This site on the bacterial dTDP-D-glucose 4,6-dehydratase RmlB poses a problem of mixed chemistry. Aromatic and aliphatic side chains lie close to acids and bases, so a binder has to cover nonpolar surface while accommodating the charges around it.

Target sequence: MKILVTGGAGFIGSAVVRHIINNTQDSVVNVDKLTYAGNLESLADVSDSERYVFEHADICDAAAMAQIFAQHQPDAVMPPGC

Starting minibinder, 94 residues: MRIRIRVVGEEVEITMVMDGEEVTFKPPMDPRDRRLAERLAKAFKGKEVSAEDLVRAMRELGEEVDEEEFIREAKGNFVVILFRKRFEELKRLQ

Folding the sequences together gives this model.
């Protein structure tokens, strides 16, 4: 299953990404606008996984999100409120 | 939303509670995030607290975190973990 995760560079989000990549066989598309610079270092050990992809985007950017959905076609998506 | 962080041995346990549902998982942690989890668990004595209180404590510990953004993302992550658990349960019943 391919799961779109938002805010995966934050404290809770990176924990979820690590859980999915290391404790399951599912794939992750991590979408984050990186308002908290340097947080990608917390994902360094999962960033090499073939099941992980990072997209630098704002979830409130409808055009960017449409393109991300078209490219990755995730099976599970959490539509965050803007 | 309410959140509970506990450190049990070398494992970090995160519980999220929203809309009458509760999810718990044990994520692998990098050393920096483990240290933050340990400090938060100690500050709240392993108790369930509001997401707003958690953000306030994170800021007091020096983290740059926006409350609205943190809560929005935590809610999305809650649904991801819950949905995944239900999906895996259904797969096993095939």
């Amino acid at each position: 299953m391919k799961i779109l995760v938002t805010g995966g560079a934050g404290f809770i989000g990176s924990a979820v990404v690590r859980h999915i990549i290391n404790n399951t066989q599912d794939s992750v598309v991590n979408v984050d606008k990186l308002t908290y610079a340097g947080n990608l270092e917390s994902l360094a050990d999962v960033s090499d996984s073939e099941r992980y992809v990072f997209e630098h985007a704002d979830i409130c950017d409808a055009a960017a999100m449409a393109q991300i959905f078209a490219q990755h076609q995730p099976d599970a998506v959490m539509p965050p409120g803007c | 939303m309410r959140i509970r962080i506990r450190v049990v041995g070398e494992e970090v346990e995160i519980t999220m509670v929203m809309d009458g549902e509760e999810v718990t998982f044990k994520p692998p942690m990098d050393p920096r995030d483990r240290r933050l989890a340990e400090r938060l668990a100690k500050a709240f004595k392993g108790k369930e607290v509001s997401a707003e209180d958690l953000v306030r404590a994170m800021r007091e510990l020096g983290e740059e975190v926006d409350e609205e953004e943190f809560i929005r993302e935590a809610k999305g992550n809650f649904v991801v973990i819950l949905f995944r658990k239900r999906f895996e349960e259904l797969k096993r019943l095939q």

At the start, binder helix 1 gathers around target Phe11, strand 3 runs along the target helix bearing Ala15 and His19, and helix 3 reaches toward target Met1. Each variant is made from the reference, the best design so far, and compared with it. All structures here are predicted, and every verdict on binding is computed from their interfaces rather than measured.

## Variant 1

Q: Is E69K/F87A predicted to weaken or strengthen association with the target?

A: It does neither appreciably, so the starting design remains the reference. In binder helix 3, Glu69 hydrogen-bonds to target Thr35, whereas Lys69 only grazes target Asp32. Ala87 gives up the contact of Phe87 with target Met1. Either these contacts matter little or the two substitutions offset each other.

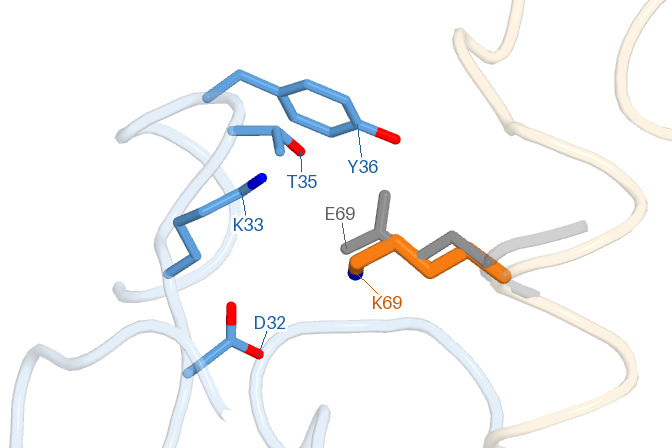
E69K with target Asp32, Lys33, Thr35 and Tyr36, showing the old side chain in gray, the new in orange and target residues in blue. Throughout, dashed lines are the polar contacts of just the one model drawn; the text follows the consensus of the predictions, so the two can differ.

## Variant 2

Q: Is P27A/F87R expected to bind more tightly or more loosely than the reference?

A: Far more tightly, and it becomes the reference. In binder strand 3, Pro27 rests on target Ala15, while Ala27 also meets target Arg18 and His19. Binder Lys26 gains a backbone hydrogen bond to that histidine, suggesting that the strand settles differently without proline. Binder Arg87 keeps the contact with target Met1 and adds a salt bridge to target Asp26. Either substitution could account for much of the gain.

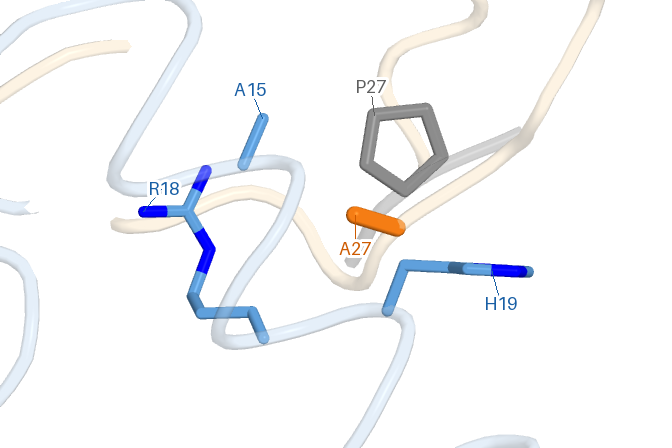
P27A with target Ala15, Arg18 and His19.

## Variant 3

Q: Which tag fits the predicted binding of V79Q: better, worse or tie?

A: Better, and Gln79 is carried forward. Val79 in binder helix 3 has no consistent target contact, and glutamine only brushes target Val77, which hardly explains the gain. The benefit may be indirect, since binder Met29 now meets target Phe11 and binder Val80 reaches target Val5.

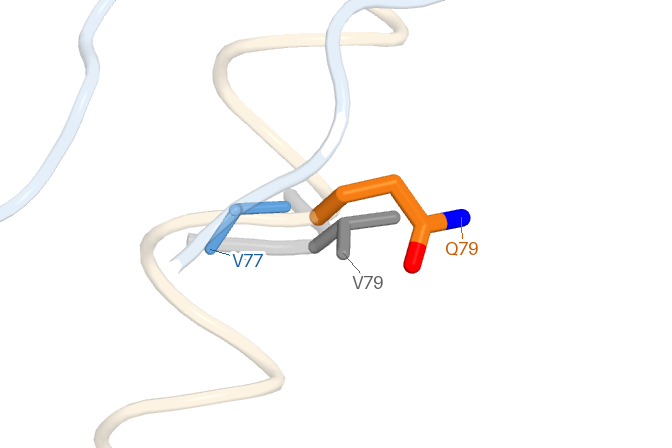
V79Q with target Val77.

## Variant 4

Q: Does D33V/E64Y/E73I weaken or strengthen the modelled association?

A: It weakens it. Binder Val33, like the aspartate it replaces, touches target Phe11, and binder loop residue Tyr64 makes fuller contact with target Tyr36. In helix 3, Ile73 removes a negative charge near target Asp32 but sacrifices a hydrogen bond to target Tyr36. That trade may be unfavorable, though the three effects cannot be separated.

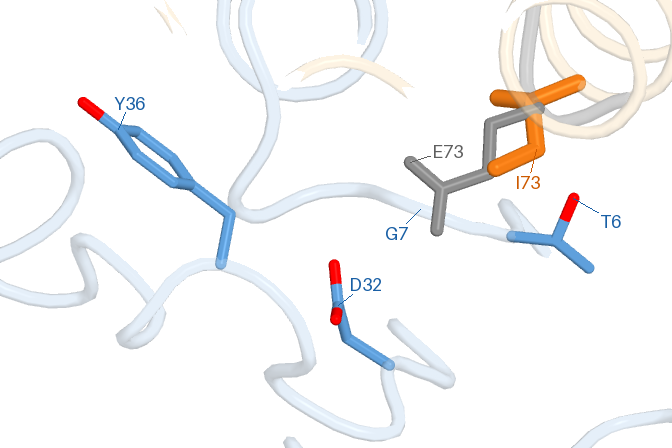
E73I with target Thr6, Gly7, Asp32 and Tyr36.

## Variant 5

Q: Is R87K predicted to bind more tightly or more loosely?

A: More loosely than the reference. Binder Lys87 still lies against target Met1, but the salt bridge to target Asp26 disappears. Positive charge alone seems insufficient: arginine's longer reach and broad guanidinium group probably let it serve both partners at once.

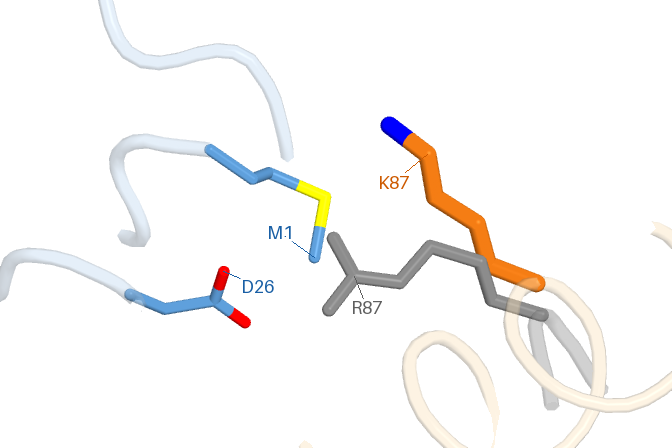
R87K with target Met1 and Asp26.

## Variant 6

Q: Is the computed result for K26L/A37L/R87L better, worse or a tie?

A: Worse. Binder Leu26 keeps the backbone hydrogen bond to target His19 and adds one to target Asn23, while Leu37 in helix 1 stays on target Phe11. Binder Leu87 touches target Met1 but cannot pair with target Asp26. Given R87K, the missing salt bridge is a plausible contributor.

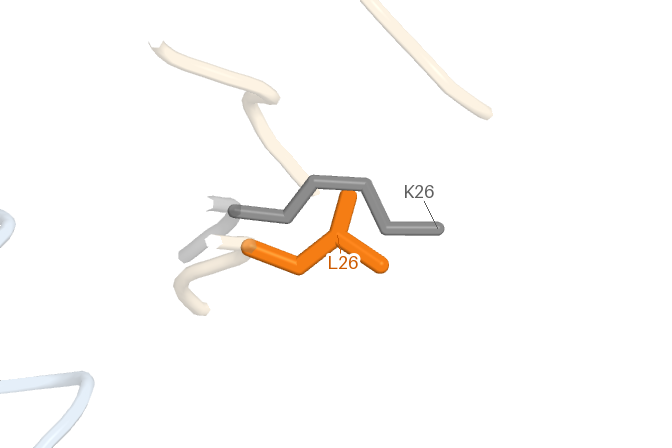
K26L, with no target residue near enough to be drawn.

## Variant 7

Q: Should D33S/L36D/A37L be expected to weaken or strengthen association?

A: To weaken it. All three positions in binder helix 1 contact target Phe11 in the reference, but only Leu37 does so afterward. Shortening residue 33 and putting a carboxylate at 36 probably leaves the ring less well covered.

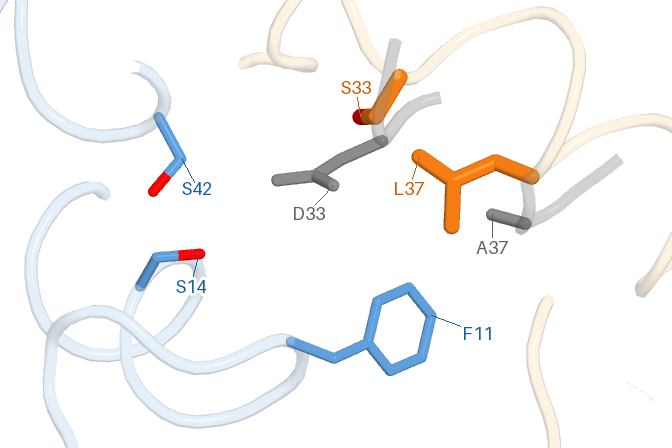
D33S/A37L with target Phe11, Ser14 and Ser42.

## Variant 8

Q: In the predictions, does R72Q hold the target more tightly or more loosely?

A: More loosely. Arg72 in binder helix 3 lies against target Pro80, whereas the shorter glutamine only skims target Pro80 and Gly81. The arginine makes no salt bridge here, so its value may lie in the surface that a long side chain can cover.

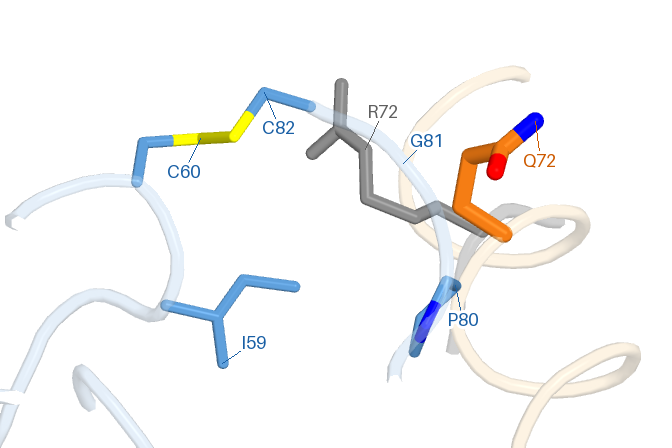
R72Q with target Ile59, Cys60, Pro80, Gly81 and Cys82.

## Variant 9

Q: Better, worse or tie: how is F25L predicted to fare?

A: Far worse. Phe25 in binder strand 3 spans target Ala15, Val16 and His19. Leucine keeps the first two but misses the histidine, which binder Ala27 also loses. A broad, flat ring appears to cover this helix face better than a branched aliphatic group.

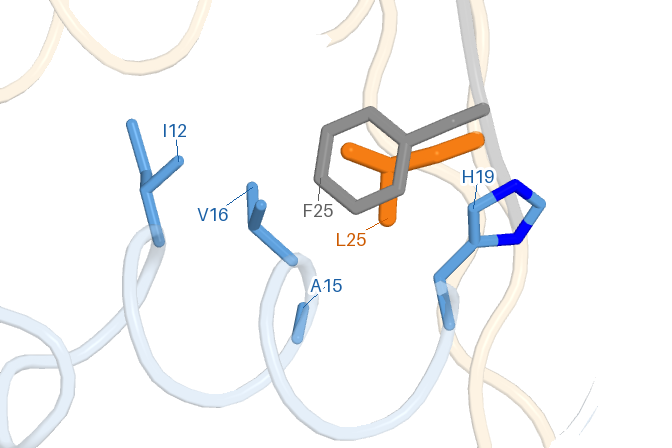
F25L with target Ile12, Ala15, Val16 and His19.

## Variant 10

Q: Does E64A weaken or strengthen the computed association?

A: It does neither, and the reference is unchanged. Glutamate and alanine at this binder loop position both make only glancing contact with target Tyr36 and Ala37, so there seems to be little to lose by trimming the side chain.

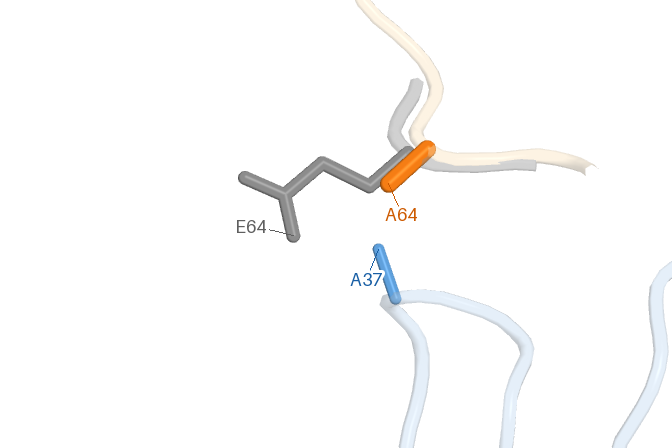
E64A with target Ala37.

## Variant 11

Q: Is tighter or looser binding predicted for A27L?

A: Looser. Binder Leu27 stays on target Ala15 but exchanges target His19 for Arg18, and binder Lys26 loses its backbone hydrogen bond to the histidine. That bond is also absent with Pro27, suggesting that a small side chain helps strand 3 sit against the target helix.

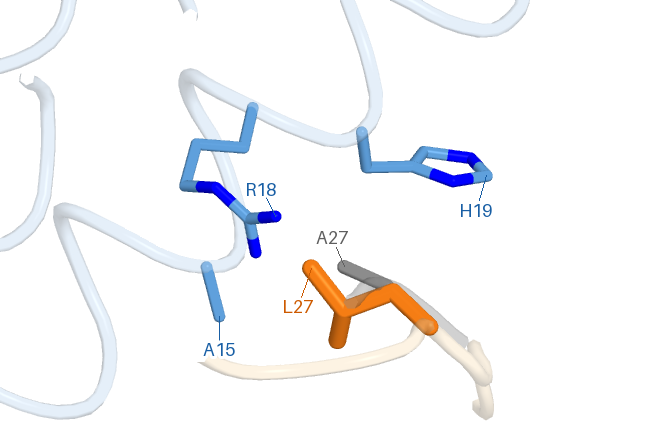
A27L with target Ala15, Arg18 and His19.

## Variant 12

Q: Which tag does the prediction give M29G/V80L: better, worse or tie?

A: Worse, by a large margin. Gly29 removes the binder loop's contact with target Phe11. In helix 3, Val80 nestles among target Ile3, Val5, Val16 and Val77, while Leu80 keeps only Ile3 and picks up target Met78. Leucine may be too large for that recess, but two nonpolar patches change together, so neither substitution takes sole blame.

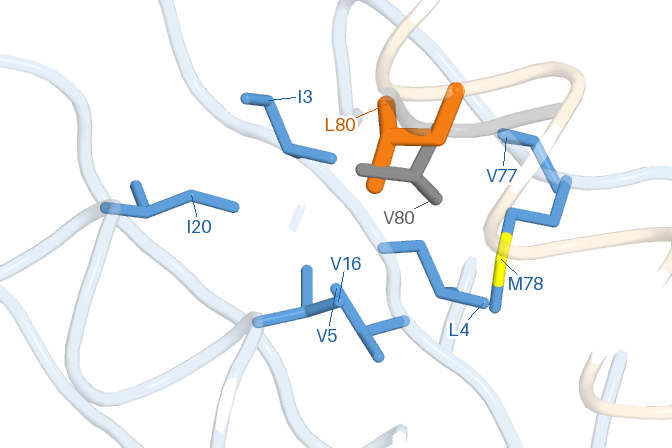
V80L with target Ile3, Val5, Val16, Val77, Met78 and their neighbors.

## Variant 13

Q: Is F25I predicted to weaken or strengthen association?

A: It weakens it, though less severely than F25L. Binder Ile25 retains target Ala15, Val16 and His19 as partners, so its own contacts do not explain the drop. Isoleucine may touch the same residues without matching the ring's fit.

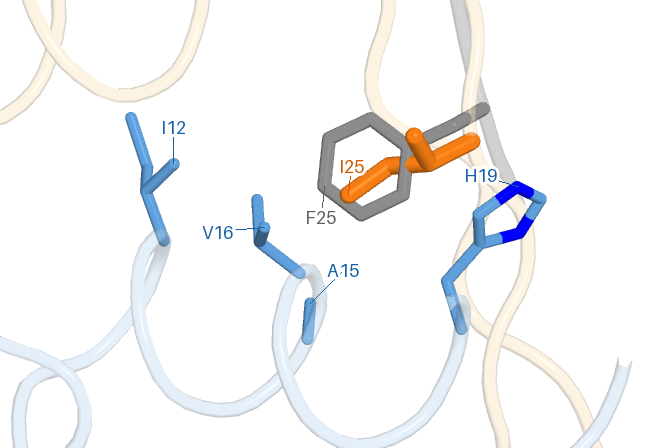
F25I with target Ile12, Ala15, Val16 and His19.

## Variant 14

Q: Is D33Y modelled as binding more tightly or more loosely?

A: More loosely. Tyr33 in binder helix 1 keeps target Phe11, adds target Gly10 and Ser42, and hydrogen-bonds to the backbone of target Ala9. Elsewhere, binder Met29, Arg72 and Val80 lose target Phe11, Pro80 and Val5, respectively. The bulky ring may win its local contacts by shifting the rest of the binder.

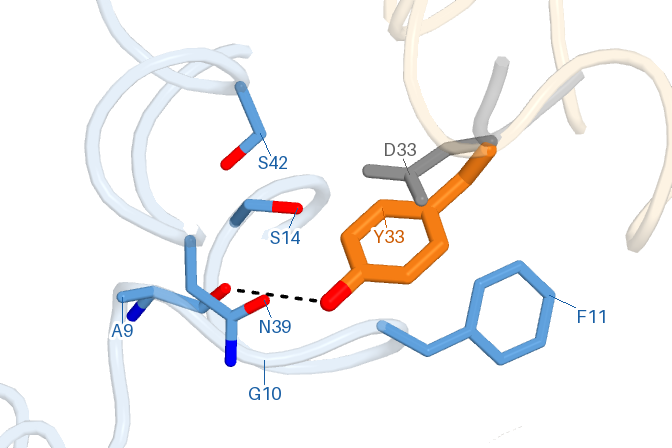
D33Y with target Ala9, Gly10, Phe11, Ser14, Asn39 and Ser42.

## Variant 15

Q: For predicted binding, is R32Y/Q79F better, worse or a tie?

A: Worse. In binder helix 1, Tyr32 gives up arginine's marginal contact with target Asn39. Binder Phe79 finds target Met78, but neighboring Val80 loses target Val5 and Val16. The new aromatic contact may come at the expense of helix 3's fit, although neither substitution is tested alone.

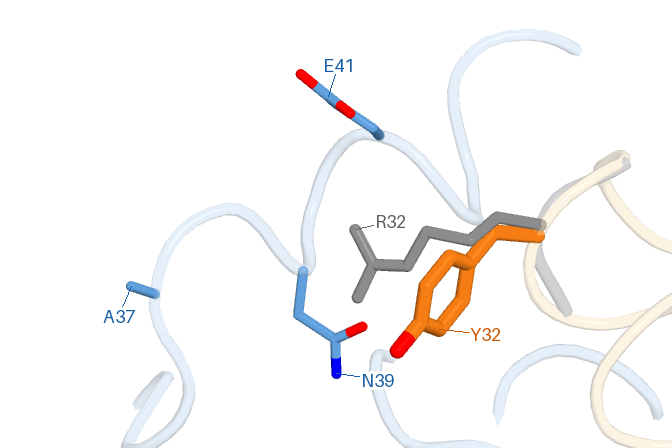
R32Y with target Ala37, Asn39 and Glu41.

## Variant 16

Q: Does I14M/R32L weaken or strengthen the predicted association?

A: It does neither, and the substitutions are not kept. Ile14 in binder strand 2 only grazes target Ile12 and Ala15, while methionine lies against both and target Phe11. Binder Leu32 meets target Glu41. Losses elsewhere, including binder Met29 from target Phe11 and binder Val80 from target Val16, may cancel these gains.

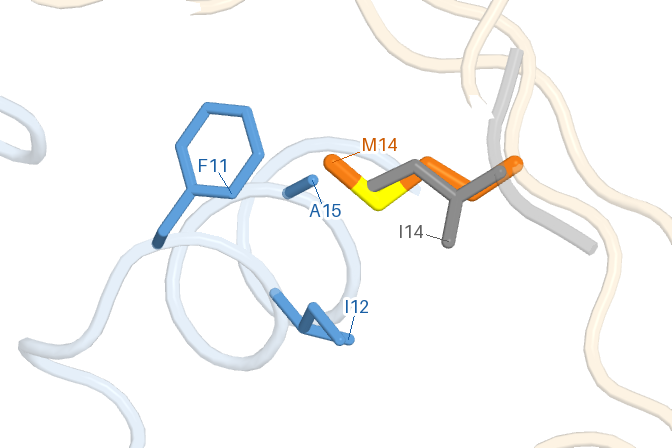
I14M with target Phe11, Ile12 and Ala15.

## Variant 17

Q: Is F25T/L36Y expected to bind more tightly or more loosely?

A: Far more loosely. Binder Thr25 keeps target Val16 and His19 but loses Ala15, and binder Ala27 comes away from target Ala15 and His19. Binder Tyr36 contacts target Phe11, as leucine does. The single substitutions at position 25 make the small, polar threonine a likely cause, without excluding the tyrosine.

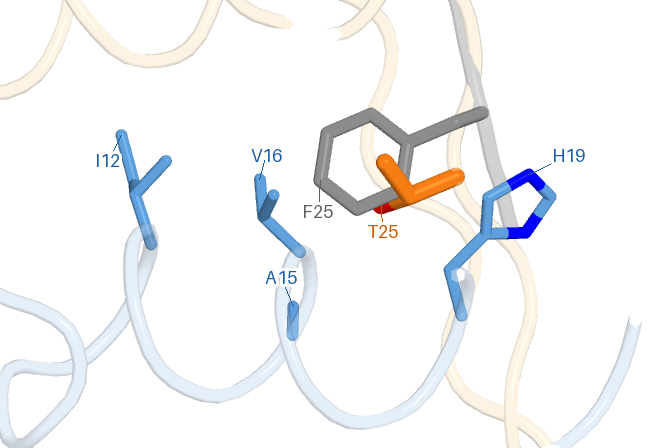
F25T with target Ile12, Ala15, Val16 and His19.

## Variant 18

Q: Better, worse or tie: what is predicted for R32E/E63F/R84L?

A: Better, and it becomes the reference. Binder Glu32 and loop residue Phe63 have no lasting target contact, where their predecessors brush target Asn39 and Ala37. In helix 3, Arg84 rests on target Ile20 and Thr24 and forms a salt bridge with target Asp26, whereas Leu84 touches that region only lightly. These contacts do not explain the improvement. Binder Arg87 still pairs with target Asp26, which may make a second arginine dispensable.

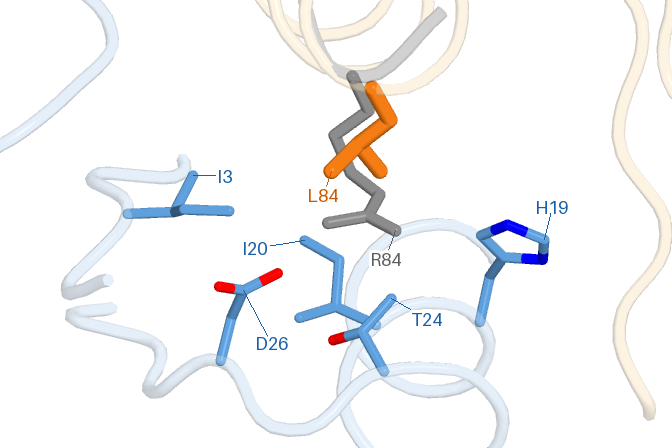
R84L with target Ile3, His19, Ile20, Thr24 and Asp26.

## What the target asks of a binder

Variant 18 ranks highest in the series. It carries P27A/R32E/E63F/V79Q/R84L/F87R, has a confidently modelled interface and is predicted to bind far better than the start.

Its sequence: MRIRIRVVGEEVEITMVMDGEEVTFKAPMDPEDRRLAERLAKAFKGKEVSAEDLVRAMRELGFEVDEEEFIREAKGNFQVILFLKRREELKRLQ

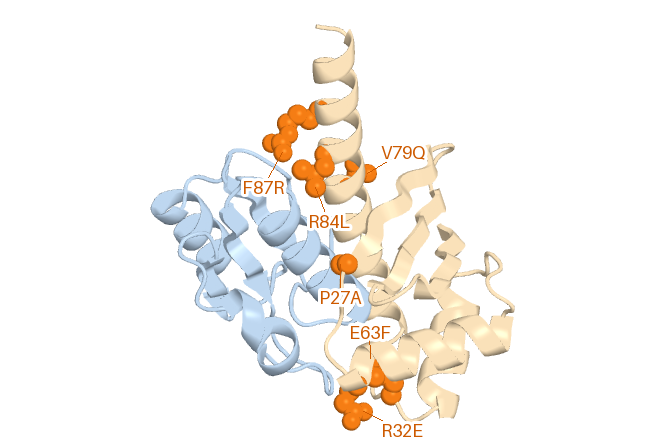
The whole final complex, with the target in pale blue, the binder in pale orange and side chains that differ from the start as orange spheres.

The predictions favor close-fitting, mostly nonpolar contact in three places. Along target Ala15, Val16 and His19, they favor phenylalanine at binder position 25 and a small alanine at 27, with a backbone hydrogen bond from the residue between them. Around target Phe11, they favor keeping the cover supplied by binder Met29, Asp33, Leu36, Ala37, Leu40 and Met58. Among target Ile3, Val5, Val16 and Val77, the compact binder Val80 appears well suited, though it is never changed alone.

Toward the edges, the predictions favor arginine at binder position 87, paired with target Asp26, and at 72, against target Pro80. Glutamine is preferred to valine at binder position 79, while position 64 tolerates alanine.

The changes to avoid are aliphatic or small polar replacements for binder Phe25, extra bulk at 27 or 33 and possibly 80, lysine at 87, and substitutions that uncover target Phe11. A larger side chain that gains contacts of its own can still lower predicted binding, so each substitution is best judged across the whole interface.